# Building on a strand edge: a minibinder for a LysR substrate-binding domain

A tyrosine sits at the end of a beta strand in our target, a LysR substrate-binding domain-containing protein from Streptosporangiaceae. It offers a binder both a backbone to hydrogen-bond with and an aromatic ring to lean on.

The target sequence: MPSFVTALGDRRFDLALAYLPFGDQAAWDVVDARADRVVQVLTSAYAAPDGPRPPLPDRPRLILGWHPTGRWHTPEEVSAAALELAFSGDDAVLGVTRPWGDRPA

The starting 64-residue minibinder: MVTYEDAEVREVPFPPDRDLRSLVRDLRRRLNREARSDGESAFIFLADKSSGRAVFLRLRRARQ

Every structure and binding effect here is calculated, not measured.

That tyrosine is the target's Y19. The binder lays its second strand along target residues D14 to Y19, and its helix against the target helix bearing L83 and F87. Each mutant is built from the best design so far, the reference, and compared with it.

## The rim and the outer strands

Following N32->L and S41->Y, the complex is predicted to be about equally stable. Binder position 32, in the helix, only grazes target P75 and S79 before and after. Loop position 41 stays similarly loose beside target Y19, P21 and F22. The extra hydrophobic surface apparently goes unused, and the reference stands.

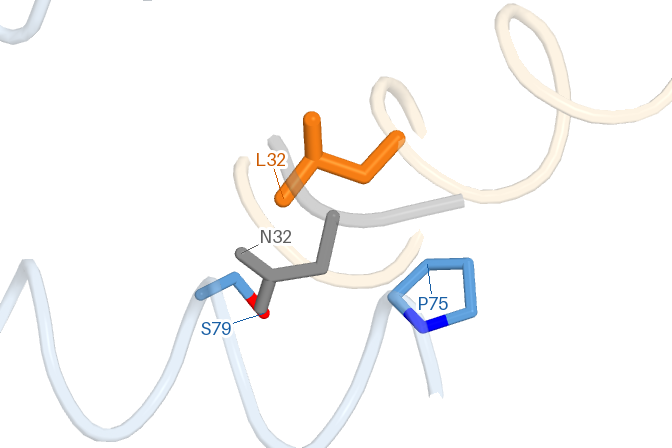
N32->L near target P75 and S79, with the old binder overlaid on the new pose, the old side chain gray, the new one orange and target residues blue. Dashes in these pictures mark polar contacts in a single prediction; the description keeps to bonds found in a majority of the models.

When it comes to V2->P and L57->I, predicted binding gets better, and this mutant becomes the reference. The binder's N-terminal loop gives up its contact with target P2, while I57, in the third strand, covers target F4 and L8 as leucine did. Binder V9 now reaches target F4, and binder A35 meets target P75. Isoleucine's branched side chain favors strands, which may help, but the two substitutions cannot be separated.

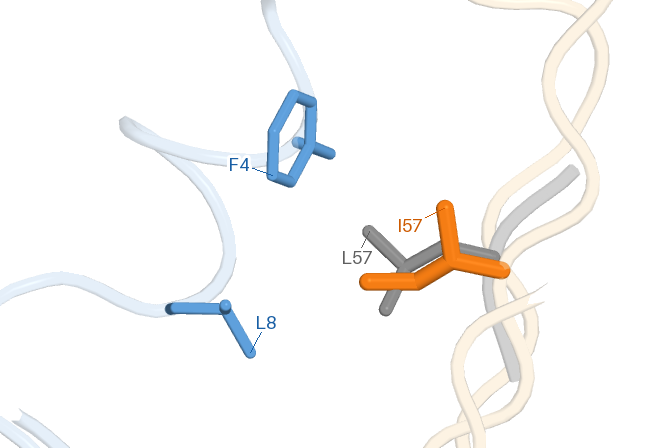
L57->I beside target F4 and L8.

The mutant with D6->S and R28->P roughly maintains its computed affinity. In the binder's first strand, D6 hydrogen-bonds to target S3, whereas serine hardly reaches it. In the helix, R28 rests on target S79 and A80, whereas proline finds no lasting partner. Neither original side chain seems essential, but the reference is unchanged.

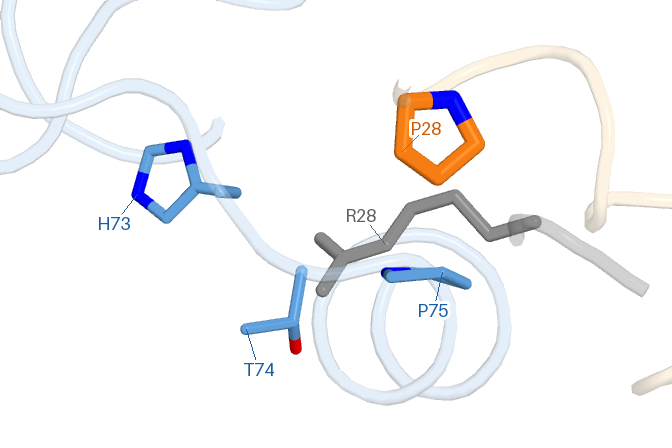
R28->P with target H73, T74 and P75, the old binder overlaid on the new pose.

The R21->W mutant is predicted to engage the target about as strongly as the reference, and is not kept. Arginine on the binder helix lies against target F87, while tryptophan makes no consistent contact. Offering a ring to an aromatic neighbor does not guarantee that they meet.

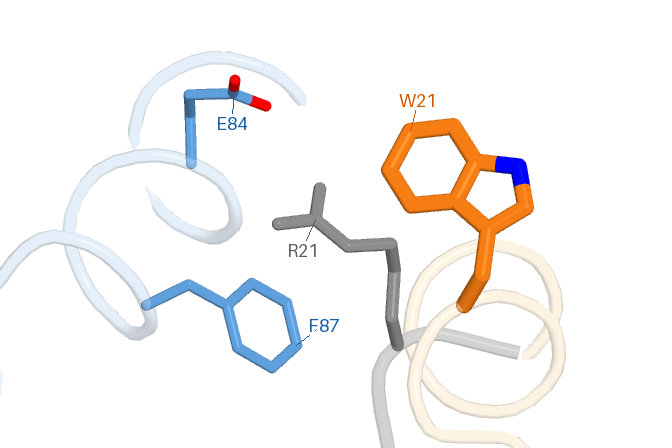
R21->W near target E84 and F87.

## The paired strand and its neighbors

With F43->S and L59->F, the modelled complex is less stable, so both are dropped. Binder position 43 keeps its backbone pairing with target Y19, but serine cannot cover the ring as phenylalanine does. In the third strand, F59 adds target L20 to leucine's contact with target F4, while binder T3 lets go of target F22 and D24. The lost aromatic packing is a plausible cause, though F59 may contribute.

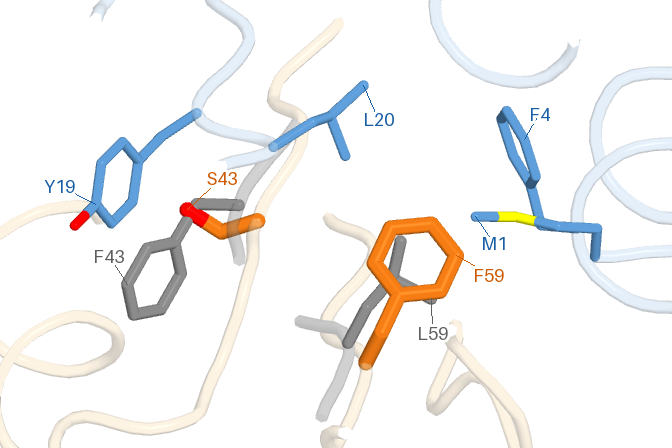
F43->S and L59->F among target M1, F4, Y19 and L20.

For K49->R, predicted binding stays about where it was. Both residues, in the loop after the paired strand, hydrogen-bond to target D14 through their backbone. Arginine also leans on D14, but binder A35 loses target P75. The reference keeps its lysine.

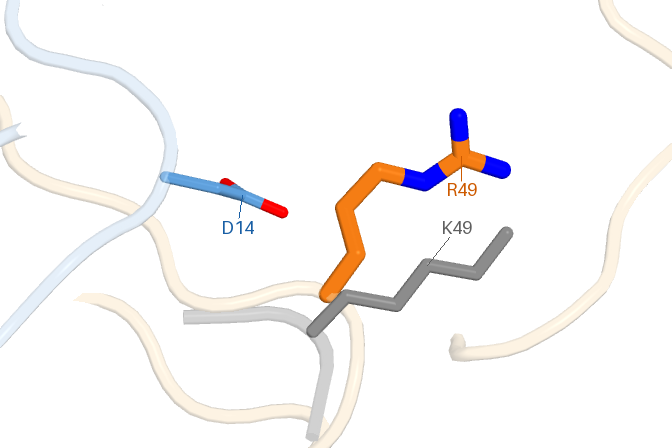
K49->R next to target D14.

Expected affinity increases with D6->I and R28->A, and both are carried forward. Binder I6 trades aspartate's hydrogen bonds to target S3 for packing on S3 and F4, and binder Y4 gains a backbone hydrogen bond to S3. On the helix, little A28 settles against target V78 and S79, where arginine met S79 and A80. Serine and proline made no difference at these positions, so the gain probably reflects the new nonpolar packing more than removal of the charges.

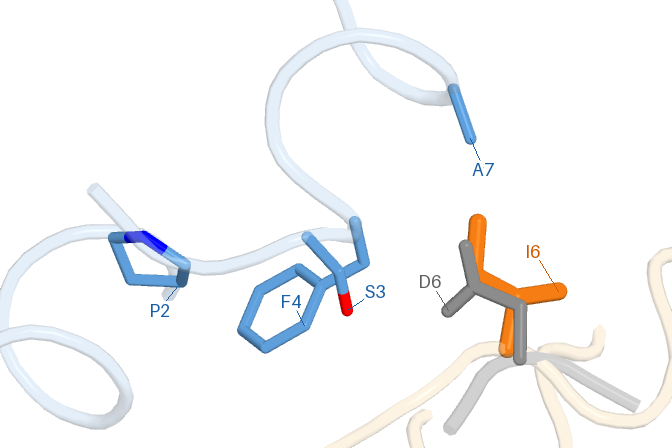
D6->I beside target P2, S3, F4 and A7.

A mutant combining N32->L, S41->Y and R53->E is computed to engage the target more strongly, and becomes the reference. This time the formerly loose positions make contact: binder L32 sits on target P75, and binder Y41 on target Y19 and P75. In the third strand, E53 forms a salt bridge with target R11, which the like-charged arginine only skimmed. That makes E53 a tempting explanation, but the reference has also changed since the other two substitutions were first tried.

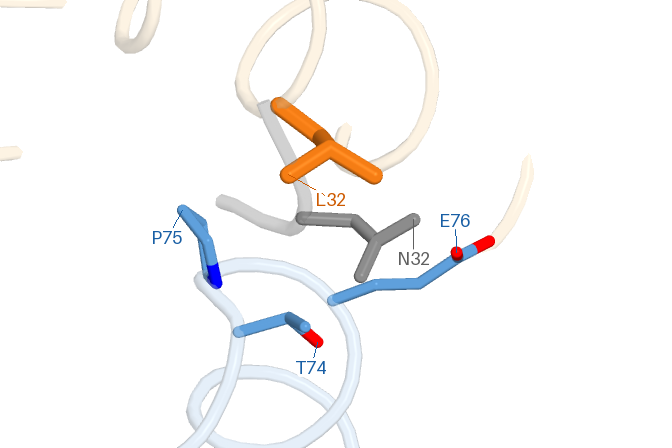
N32->L with target T74, P75 and E76, the old binder overlaid on the new pose.

Following K49->R on this new background, the predicted complex is more stable, and arginine is kept. Its backbone hydrogen bond to target D14 is the same as lysine's, so local contacts do not explain the gain. Elsewhere, binder V24 picks up target S79 and binder F43 picks up target L17, while binder A42 leaves target L20. A substitution's effect can evidently depend on the rest of the design.

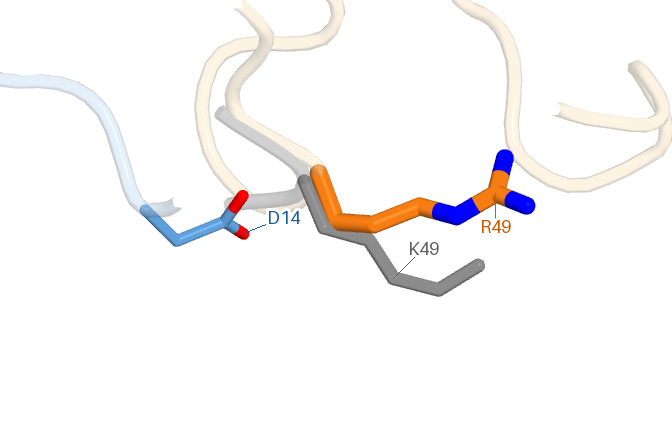
K49->R alongside target D14.

## Around target E76 and Y19

As for R29->M with E53->R, modelled binding gets much worse, and the reference holds. Binder R29, on the helix, forms a salt bridge with target E76, but neutral methionine has no stable contact. Binder R53 gives up the bridge to target R11 and puts a positive charge near it. Losing charge pairs on both flanks likely explains the drop, in unknown shares.

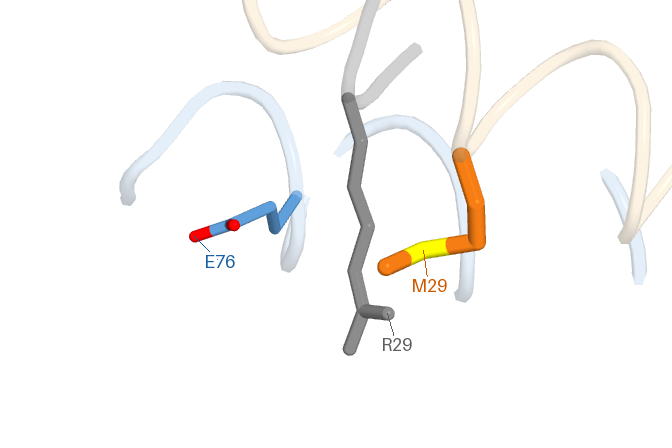
R29->M near target E76.

Predicted affinity decreases sharply with Y41->K and R49->K, so neither stays. The binder's Y41 ring spans target Y19 and P75, whereas lysine just brushes Y19 and the adjoining loop. Binder K49 retains the backbone bond to target D14. Since this reverses a helpful substitution, the missing ring may account for only part of the loss.

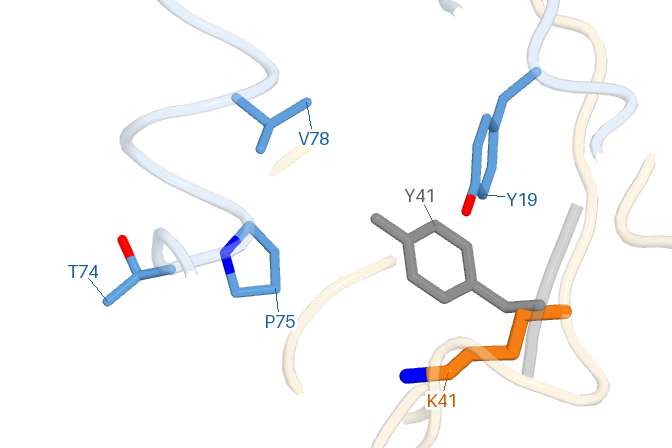
Y41->K among target Y19, T74, P75 and V78.

The mutant carrying E40->Q and A42->L is expected to engage the target about as strongly as the reference, which remains in place. At the entrance to the binder's paired strand, Q40 loosens glutamate's contact with target F22, while L42 extends alanine's contact with target P21 to include F22. One may simply offset the other.

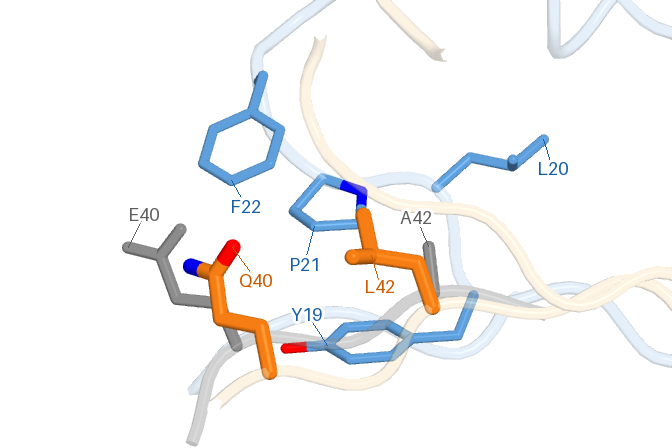
A42->L and E40->Q beside target Y19, L20, P21 and F22.

After R25->N, R29->Q and A47->Y, the computed complex is far less stable, and the set is discarded. On the binder helix, N25 largely loses arginine's contact with target E76, and Q29 still touches E76 but cannot form a salt bridge. Binder Y47 preserves alanine's backbone pairing with target D14 and L15 without adding packing, and neighboring D48 loses its hydrogen bond to D14. Removing positive charge near E76 is again a suspect, as is the bulky tyrosine.

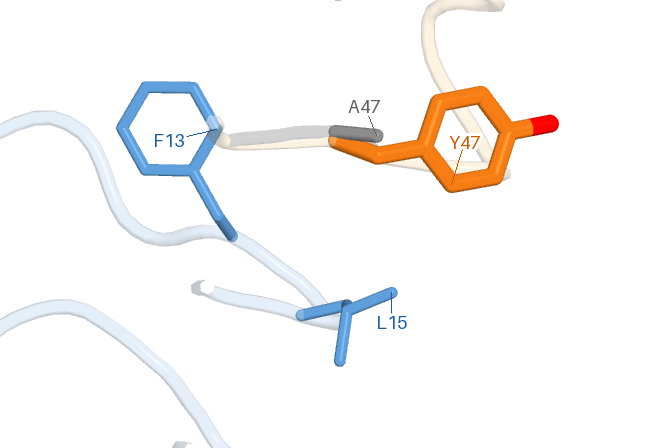
A47->Y near target F13 and L15.

## Along the sheet and the helix face

When it comes to A42->V and F43->V, predicted binding gets far worse, and the reference is retained. Binder V42 loses alanine's contact with target P21. Binder V43 loses phenylalanine's packing on target L17, Y19 and S79, and even the backbone pairing with Y19. Valine generally suits strands, but it seems too short to replace this ring, and adjacent branched residues may disturb the pairing.

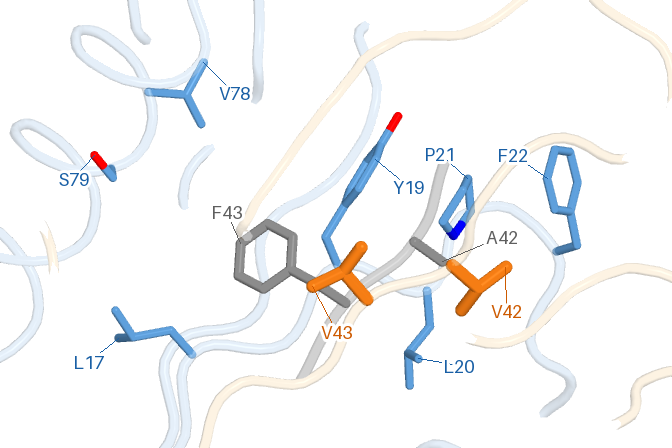
F43->V and A42->V with target L17, Y19, L20, P21, F22, V78 and S79.

Modelled affinity decreases greatly with D48->N and L59->K, and both are left behind. Binder N48 removes a negative charge near target D14, still packs on target F13, and shifts its hydrogen bond from the backbone of D14 to that of target R12. Binder R49 even gains a salt bridge to D14. But binder K59 scarcely meets target F4, which leucine covered, and binder T3 detaches. A charge beside that hydrophobic patch may outweigh any electrostatic relief.

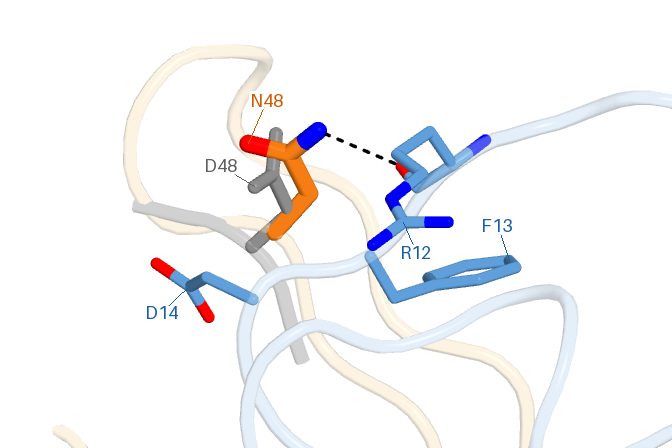
D48->N beside target R12, F13 and D14.

The mutant with A28->R and L32->I is predicted to engage the target much less strongly, and is not adopted. Binder A28 now nestles against target E76, but arginine finds no steady partner. Binder I32 touches E76 instead of leucine's partner, target P75, and binder R29 loses its salt bridge. Earlier references accommodated R28, so the trouble may lie in the helix's present fit or in the isoleucine.

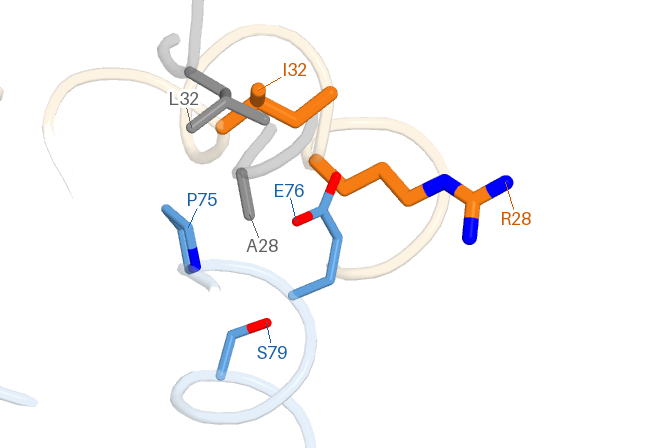
A28->R and L32->I near target P75, E76 and S79.

Following Y41->R, L46->A and R49->T, the complex is computed to be far less stable, so the reference stays. Binder R41 loses tyrosine's hold on target Y19 and P75. In the paired strand, L46 fills the space among target L8, F13 and A16, while alanine reaches only F13. Binder T49 keeps its backbone bond and adds contacts with target D14, apparently too little to offset the lost packing and the binder's broken salt bridge to target E76.

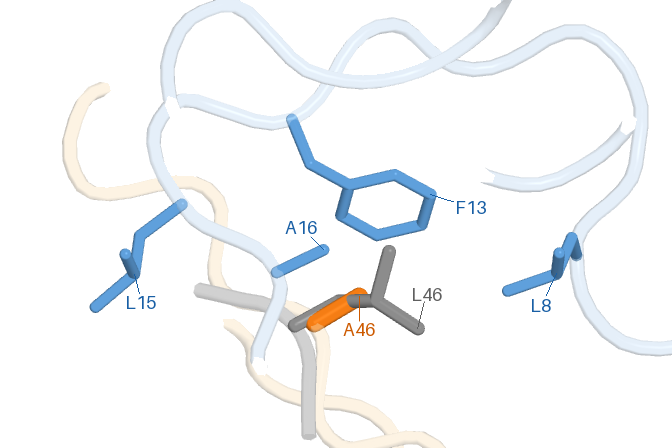
L46->A among target L8, F13, L15 and A16.

## What this target asks for

The best design is the reference produced by the second K49->R mutant. It also carries V2->P, D6->I, R28->A, N32->L, S41->Y, R53->E and L57->I, and is predicted to bind far better than the start, with a confidently modelled interface.

Its sequence: MPTYEIAEVREVPFPPDRDLRSLVRDLARRLLREARSDGEYAFIFLADRSSGEAVFIRLRRARQ

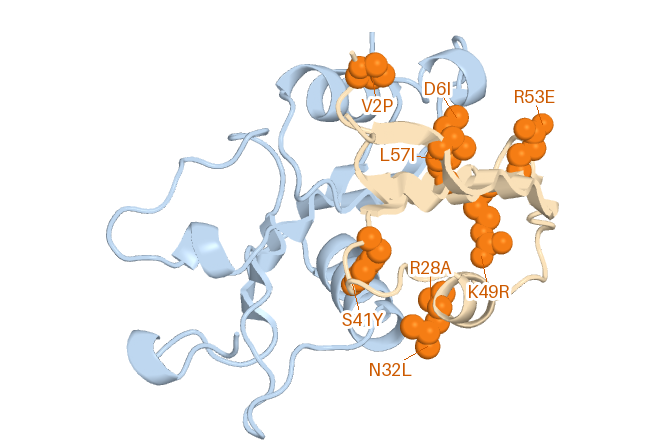
The whole final complex, with the target pale blue, the binder pale orange and side chains that differ from the start as orange spheres.

The predictions favor a binder strand paired with target D14 to Y19 through positions 43, 45 and 47, backed by hydrophobic side chains. That means aromatic rings at binder 41 and 43 around target Y19, leucine at 46 against target L8 and F13, and aliphatic residues at 6, 44, 57 and 59 around target F4. Binder Y4 adds hydrogen bonds to the backbone of the target's L20 to G23 loop.

On the flanks, they favor arginines at binder 25 and 29 facing target E76, glutamate at 53 facing target R11, and, in this background, arginine at 49. Alanine at 28 and leucine at 32 suit the helix's final fit.

Most of these preferences are inferred from combined substitutions. With that caveat, the predictions argue against shrinking binder 43 or 46, placing a positive charge at 41, 53 or 59, or removing the one at 29.